# Recognition of an acidic surface on CIDEB by an antibody Fv

A site that mixes carboxylates with exposed hydrophobic side chains poses a double problem: a binder must cover the nonpolar groups while compensating nearby charges for the water they lose. The CIDE-N domain of the human lipid transferase CIDEB presents such a site on a helix and its flanking loops. All structures and binding effects described here are model predictions, and experiments might show otherwise.

Target sequence: PQRPFRVCDHKRTIRKGLTAATRQELLAKALETLLLNGVLTLVLEEDGTAVDSEDFFQLLEDDTCLMVLQSGQSWSP

Starting Fv: VH: QVQLVQSGAEVKKPGASVKVSCKAFGYTFTRYFMHWVRQAPGQGLEWVGWIRPKKGRTNYAQKFQGRVTMTRDTSISTAYMELSRLRSDDTAVYYCARFVPRYLSLDIWGQGTMVTVSS VL: DIQMTQSPSSVSASVGDRVTIACRASESTDSPANWYQQRPGKAPQLLIYATSNLQSGVPSRFSGSGSGTDFTLTINSLQPEDFATYYCQQYHNSKITFGGGTKLEIK

Structure prediction before any mutation:
Amino acid sequence: PQRPFRVCDHKRTIRKGLTAATRQELLAKALETLLLNGVLTLVLEEDGTAVDSEDFFQLLEDDTCLMVLQSGQSWSP
Amino acid sequence: QVQLVQSGAEVKKPGASVKVSCKAFGYTFTRYFMHWVRQAPGQGLEWVGWIRPKKGRTNYAQKFQGRVTMTRDTSISTAYMELSRLRSDDTAVYYCARFVPRYLSLDIWGQGTMVTVSS
Amino acid sequence: DIQMTQSPSSVSASVGDRVTIACRASESTDSPANWYQQRPGKAPQLLIYATSNLQSGVPSRFSGSGSGTDFTLTINSLQPEDFATYYCQQYHNSKITFGGGTKLEIK
Repeated sequence: PQRPFRVCDHKRTIRKGLTAATRQELLAKALETLLLNGVLTLVLEEDGTAVDSEDFFQLLEDDTCLMVLQSGQSWSP
Repeated sequence: QVQLVQSGAEVKKPGASVKVSCKAFGYTFTRYFMHWVRQAPGQGLEWVGWIRPKKGRTNYAQKFQGRVTMTRDTSISTAYMELSRLRSDDTAVYYCARFVPRYLSLDIWGQGTMVTVSS
Repeated sequence: DIQMTQSPSSVSASVGDRVTIACRASESTDSPANWYQQRPGKAPQLLIYATSNLQSGVPSRFSGSGSGTDFTLTINSLQPEDFATYYCQQYHNSKITFGGGTKLEIK
């Protein structure tokens, strides 16, 4: 089932609410909605923890704040 | 000190039920899942299921579906596992273990509760 | 559902030896493998998490590696306290699977 998340860019200047059932769906919607390109990586906004598996993604709570990173970008506090 | 303390050993007859408790200390009970794992004498580890204490959601191994009920009381940081219609092959040590979602691992284990089912 | 096959099922070794324990998943996932040590009469304890990371307090003679379907636990320079049973584990699709265990005995 689709679940809500809050997604931001690496500078936290753009924030969007997105719904997704899977990690790949979330990344696809983030790419489109945040007008990004290339391969994205997903981290927790709070501490930069990589969300690099579907099994971990499915354990995130609704409305978890996530950050997407383009190639060469890194999480920062 | 983070630890999990389980209820004492139980001896039951076939057809009865058992309820094992697991009290959590030293961490925020609702931030982690609790898993139950059993081990028959001389055997390996067998996953029974998990409960997510925050909202009480559960997931059980298919083998136990319909016989196991996992609950919790967040006011006393305690998880419970109840197994019904016991049979002799349910004789095992039952462990609770804290699950860390970030690493998909069981980082803290209770001491175990021996449940013996005999006529 | 994933099955995890551990080998060997038992191994006899001497203090100071190097021991390698293998764990093979029946299918590849993007999930890590974790390793547990269980001493006789005791509860299991987490040893290695996320395939290669040592749990706090675990000596550096332990190491883990692997990917895909193949994971290993290595013990360099075996010590008397290392004689125990070792289990691998994965979590996938909301379920935990353990390997069958490897009993490490003193020669």

Numbering is sequential along each chain, and binder residues are marked VH or VL. Each round mutates the template, the best design so far, and is judged against it.

## 1. VL N93R

VL N93, in CDR-L3, hydrogen-bonds to target D55 through its backbone. The N93R variant's predicted engagement with the target remains steady. Arginine keeps that bond, presumably because it needs no particular side chain. Elsewhere, VH R102 gains bonds to target A50 and D52, while VH R52 loses its salt bridge to target E61. The template is unchanged.

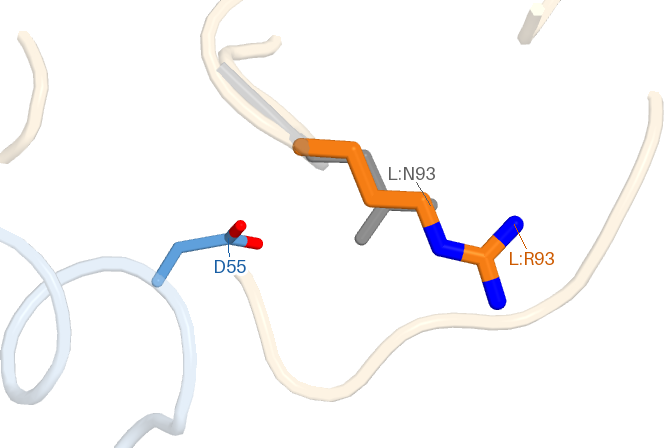
VL N93R beside target D55, with the old side chain gray, the new one orange and target residues blue. Throughout, dashed lines are the polar contacts of just the one model drawn; the description keeps to bonds found in a majority of the models.

## 2. VH R102F

VH R102, in CDR-H3, pairs with target D47 and rests against T49 and F56. On evaluation, R102F is predicted to bind far more weakly than the template. No reliable pose emerges. Losing the salt bridge may contribute, although that would not establish a general need for charge here.

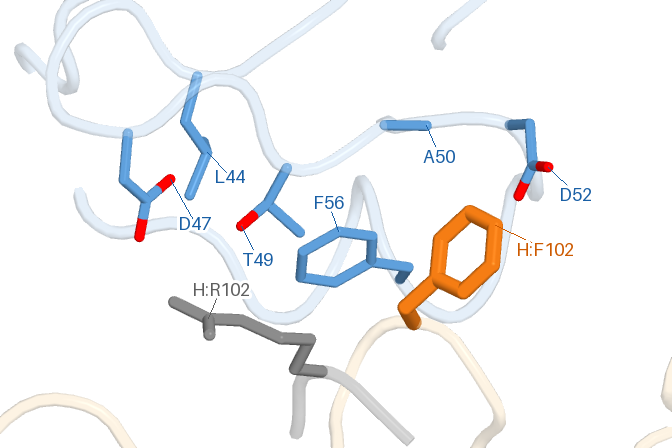
VH R102F among target L44, D47, T49, A50, D52 and F56.

## 3. VH P101G

The adjacent VH P101 lies against target F56 and L59. The model estimates that P101G greatly diminishes binding, and it cannot place the Fv with confidence. Glycine removes nonpolar surface and frees the backbone, either of which could unsettle CDR-H3.

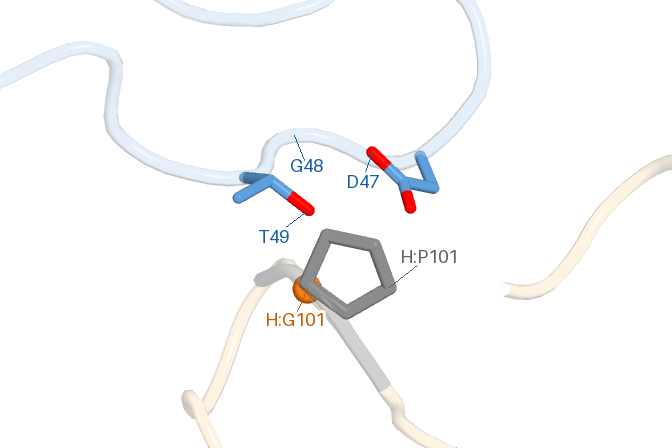
VH P101G near target D47, G48 and T49, with the old binder laid onto the new pose.

## 4. VH R52Y + VH L104H + VL Y91W

VH R52, in CDR-H2, bonds to target E61 and the L59 backbone. VH L104 contacts target D55, and VL Y91 touches both D55 and L59. Swapping in these mutations is expected to leave a much weaker binder. The pose is uncertain; a lost charge pair or crowding by the new rings is plausible, but no mutation can be singled out.

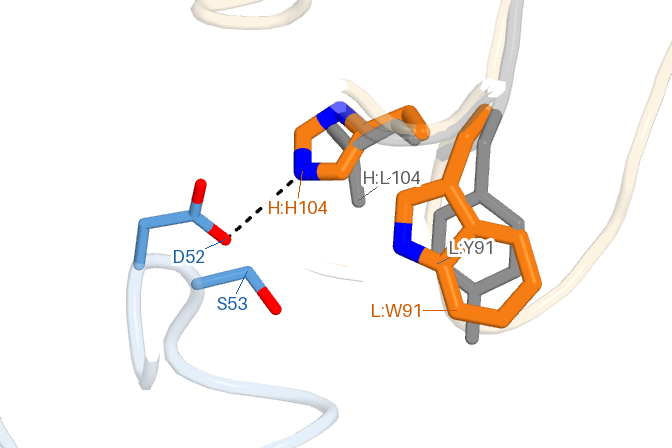
VH L104H + VL Y91W near target D52 and S53, with the old binder laid onto the new pose.

## 5. VL D30N

VL D30, in CDR-L1, touches target S53 and hydrogen-bonds to the E54 backbone, close to the like charge of D55. For D30N, the prediction is that binding is down. Asparagine only grazes target D52 and S53, and VH contacts with target F56, L59 and E61 are lost. The carboxylate's hydrogen bond apparently outweighs any repulsion.

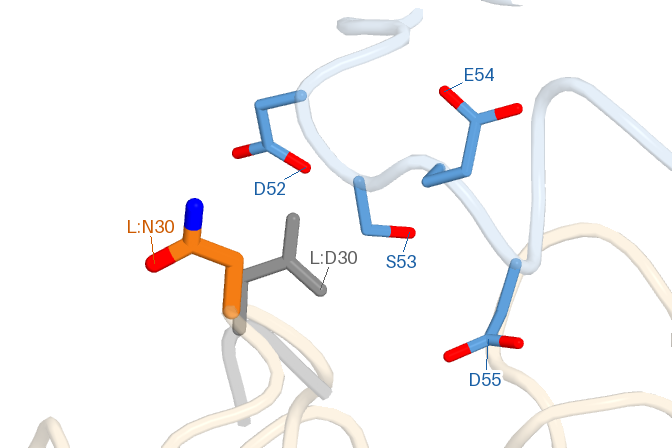
VL D30N beside target D52, S53, E54 and D55.

## 6. VH R57E + VL N93R + VL S94G

VH R57, in CDR-H2, has no persistent target contact, VL N93 bonds to target D55 through its backbone, and VL S94 brushes D55. If these mutations are introduced, binding is predicted to improve, and the variant becomes the template. VL R93 keeps the backbone bond, while VH E57 and VL G94 make no lasting contact, so the contacts do not explain the gain. N93R alone is neutral, which points to the other mutations or to the combination.

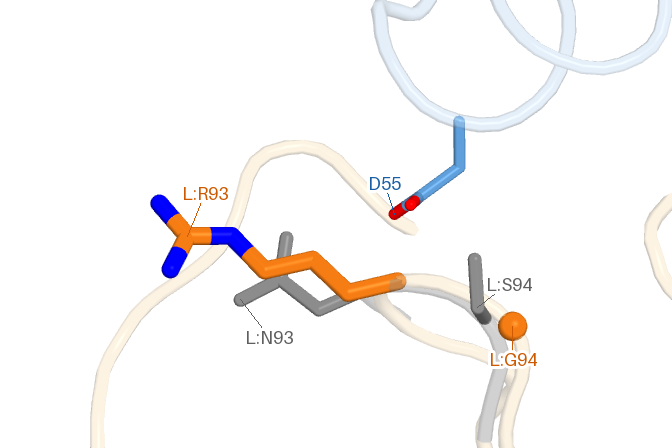
VL N93R + VL S94G beside target D55.

## 7. VH M34I

VH M34, in CDR-H1, makes no sustained contact with the target. The M34I variant's modelled engagement intensifies slightly, and the mutation is carried forward. Isoleucine also stays off the target, so any effect is probably indirect, perhaps through the neighboring VH F33.

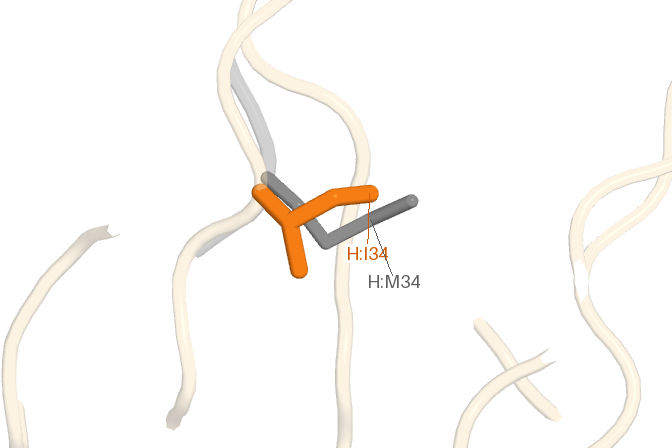
VH M34I, with no target residue close enough to be drawn.

## 8. VH P101A

VH P101 still covers target F56 and L59. P101A is computed to bind as strongly as the template, which keeps its proline. Alanine preserves both contacts. Given the glycine result on the earlier template, a small nonpolar side chain seems to matter more than the ring itself.

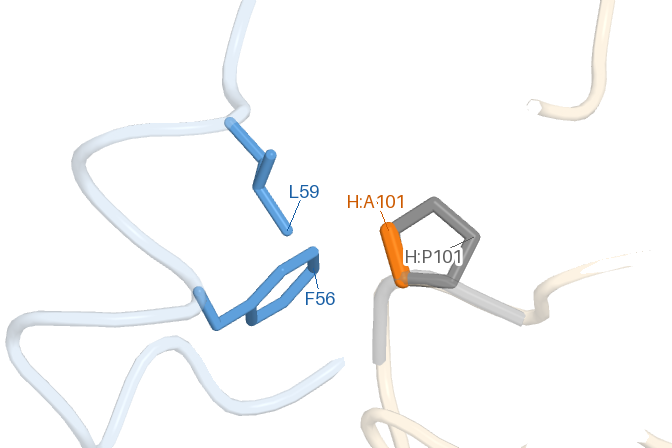
VH P101A beside target F56 and L59.

## 9. VL R93H

VL R93 holds target D55 through its main chain. The model estimates that R93H does not change binding, and arginine stays. Histidine makes the same bond as arginine and asparagine, consistent with a backbone role for this position.

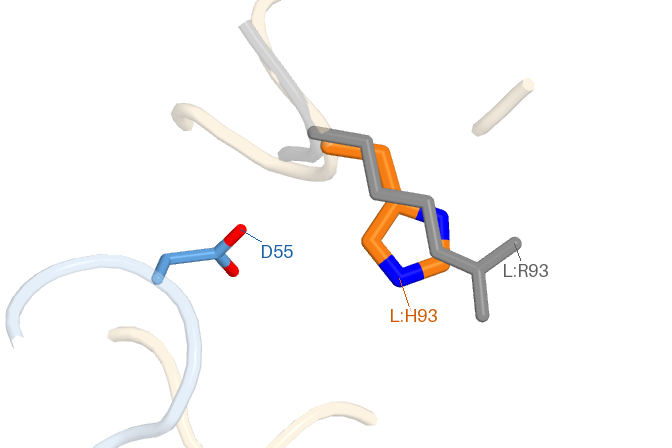
VL R93H beside target D55.

## 10. VH R102P

In the current template, VH R102 lies across target T49, A50 and F56, hydrogen-bonds to the A50 backbone and forms a salt bridge with D52. Swapping in proline is expected to leave a weaker binder. Proline retains only T49 and F56, while VH P101 slips off target L59 and VL H92 fits less closely against target D55. The small, rigid residue probably offers too little to replace arginine's interactions.

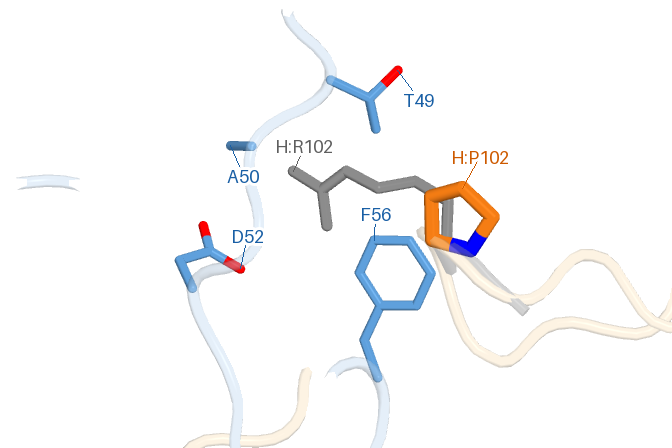
VH R102P among target T49, A50, D52 and F56.

## 11. VH F33A + VL S31N + VL Y91R

VH F33 touches target L59, VL S31 hydrogen-bonds to target D55, and VL Y91 contacts both. The computed call for this combination is that binding is sharply down. No dependable pose results. Stripping aromatic cover from L59 is a likely cost, though it cannot be separated from the change at VL S31.

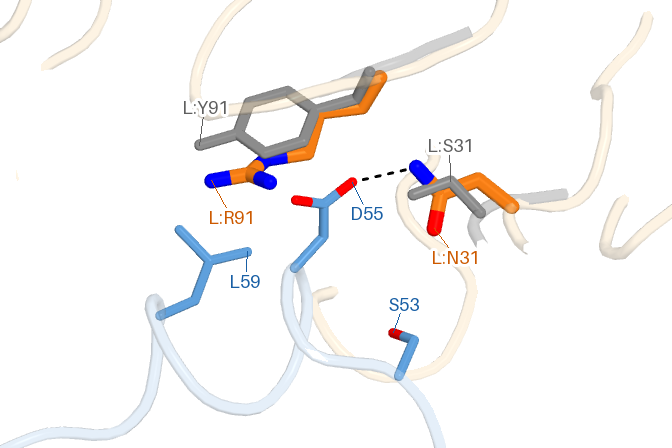
VL Y91R + VL S31N near target S53, D55 and L59.

## 12. VL S31K

VL S31, in CDR-L1, offers target D55 a compact hydrogen-bonding partner. If S31K is introduced, predicted binding weakens greatly, and the complex has no trustworthy geometry. Although lysine complements the aspartate's charge, it may be too long for the space that serine occupies.

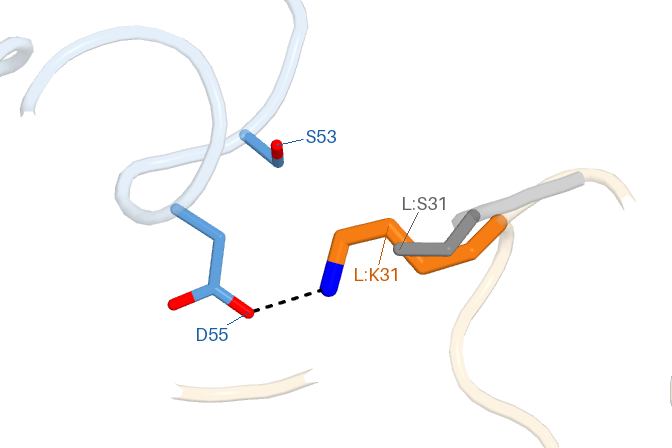
VL S31K near target S53 and D55, with the old binder laid onto the new pose.

## 13. VH R102W

VH R102 combines bonds to target A50 and D52 with contact along T49 and F56. The R102W variant's predicted engagement holds steady, and the template keeps arginine. Tryptophan retains T49 and F56 without the polar bonds. VH R31 now pairs with target D47 and VH L104 reaches target F56, while VH P101 leaves target L59. These gains may offset the losses. Phenylalanine's much poorer result comes from a different template, and the contacts do not explain the contrast.

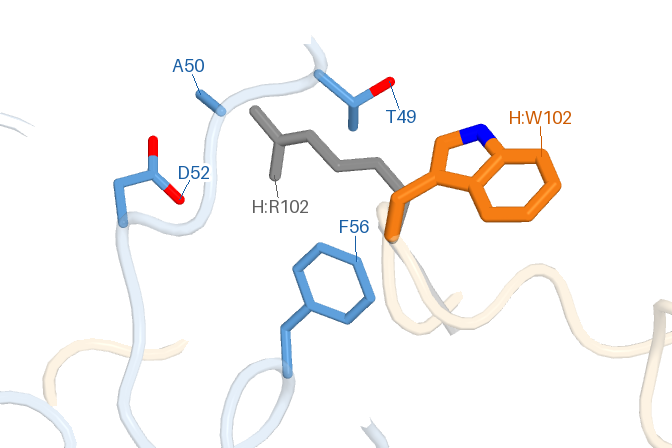
VH R102W among target T49, A50, D52 and F56.

## 14. VH R52K + VH K54R + VL H92N

VH R52 and K54 both form salt bridges with target E61, and R52 also bonds to the target L59 backbone. VL H92 leans on target D55 and hydrogen-bonds to it. This variant is predicted to bind far more weakly than the template, and its placement is unresolved. Since the positive charges are conserved, side-chain geometry probably matters, but the responsible position is unknown.

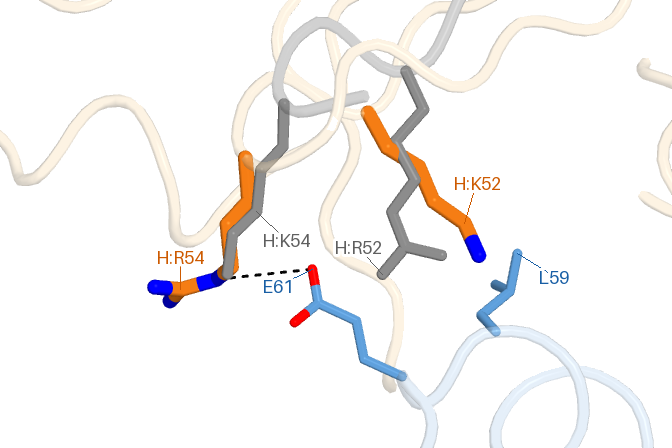
VH K54R + VH R52K near target L59 and E61.

## 15. VL Y91F

VL Y91, in CDR-L3, sits against target D55 and L59. The model estimates that Y91F boosts binding slightly, and it enters the template. Phenylalanine keeps L59 but leaves D55, and VH P101 loses its L59 contact. Removing the hydroxyl may lower the cost of burying the ring against leucine.

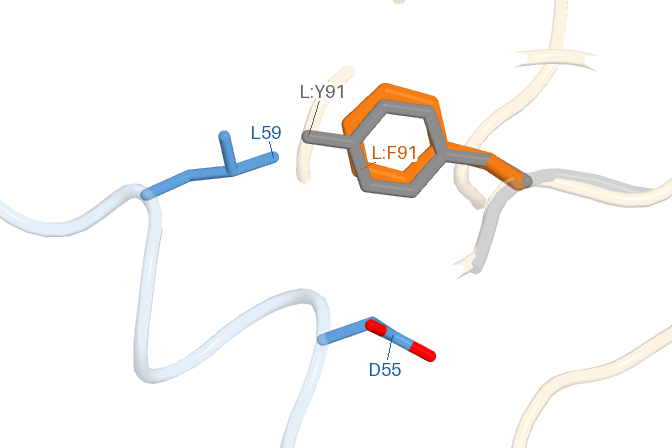
VL Y91F beside target D55 and L59.

## 16. VH K54D + VH R102W + VL F91Q

VH K54 pairs with target E61, VH R102 spans target T49, A50, D52 and F56, and VL F91 covers target L59. Swapping in this set is expected to leave a far weaker binder. No convincing pose is found. Because R102W alone is tolerated on the preceding template, suspicion falls on an acid facing E61, a polar amide facing L59, or both.

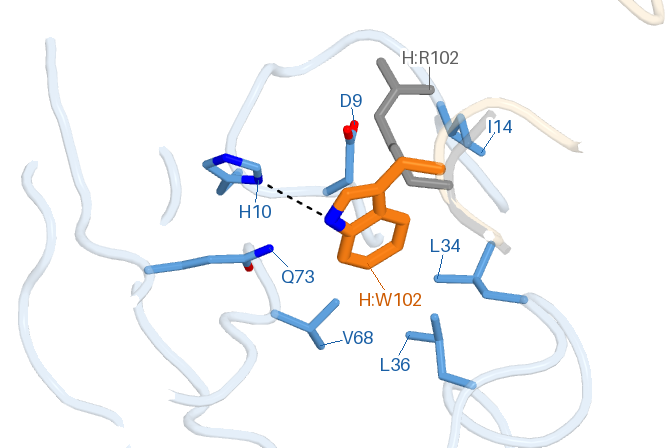
VH R102W near target D9, H10, I14, L34, L36, V68 and Q73, with the old binder laid onto the new pose.

## 17. VH R52M

VH R52 links the target's E61 carboxylate and L59 backbone. For R52M, the model's call is that binding is down. Methionine finds no stable contact, although VH L104 gains target F56 and VL F91 gains target D55. These additions apparently cannot replace arginine's charge and hydrogen bond.

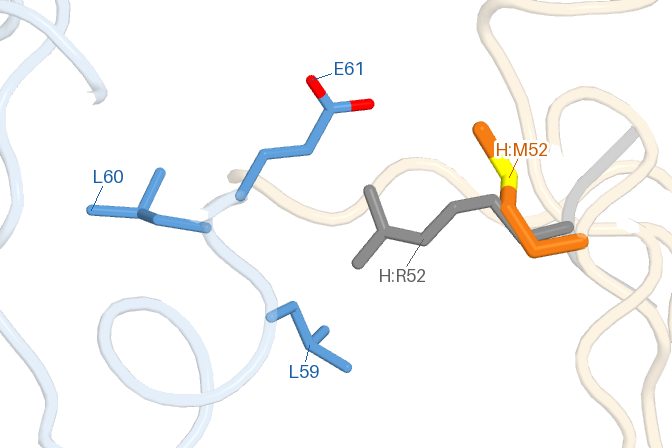
VH R52M beside target L59, L60 and E61.

## 18. VL H92V

VL H92, in CDR-L3, both abuts target D55 and hydrogen-bonds to it. If H92V is introduced, binding is predicted to stay about the same, so histidine is retained. Valine only skims D55, while VH L104 gains target F56. That contact, or the remaining partners of D55, may compensate.

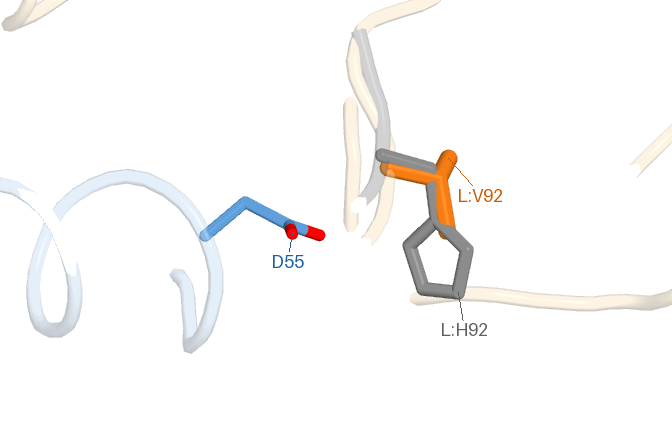
VL H92V beside target D55.

## What the target asks of a binder

The best design is the template from round 15, carrying VH M34I + VH R57E + VL Y91F + VL N93R + VL S94G. It is predicted to bind far better than the starting Fv, with a confidently modelled interface.

Final Fv: VH: QVQLVQSGAEVKKPGASVKVSCKAFGYTFTRYFIHWVRQAPGQGLEWVGWIRPKKGETNYAQKFQGRVTMTRDTSISTAYMELSRLRSDDTAVYYCARFVPRYLSLDIWGQGTMVTVSS VL: DIQMTQSPSSVSASVGDRVTIACRASESTDSPANWYQQRPGKAPQLLIYATSNLQSGVPSRFSGSGSGTDFTLTINSLQPEDFATYYCQQFHRGKITFGGGTKLEIK

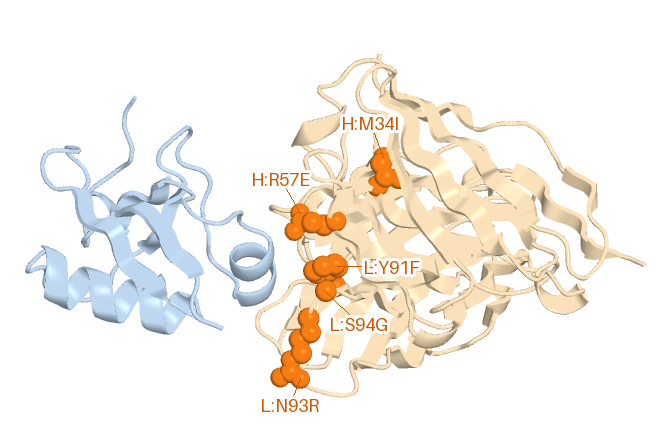
The final complex, with the target pale blue, the binder pale orange and side chains that differ from the start as orange spheres.

The predictions favor a nonpolar center with precisely placed polar groups around it. Target L59 is covered by the rings of VH F33, VH F99 and VL F91, although neither VH ring is tested alone. Target F56 suits proline or alanine at VH 101, beside arginine at VH 102; tryptophan can match that arginine in at least one template.

At the rim, target E61 favors arginine at VH 52, accompanied by lysine at VH 54. The start of the target helix favors aspartate at VL 30 for the E54 backbone and serine at VL 31 for D55, which also contacts VH L104. VL 92 and 93 are more permissive, and positions without direct contact can still improve predicted binding.

The predictions disfavor glycine at VH 101, proline or phenylalanine at VH 102, neutral replacements at VH 52 or VL 30, and lysine at VL 31. Every variant that changes three firmly engaged residues together also fares poorly. Acidic as this site is, positive charge appears useful only where the side chain carrying it fits.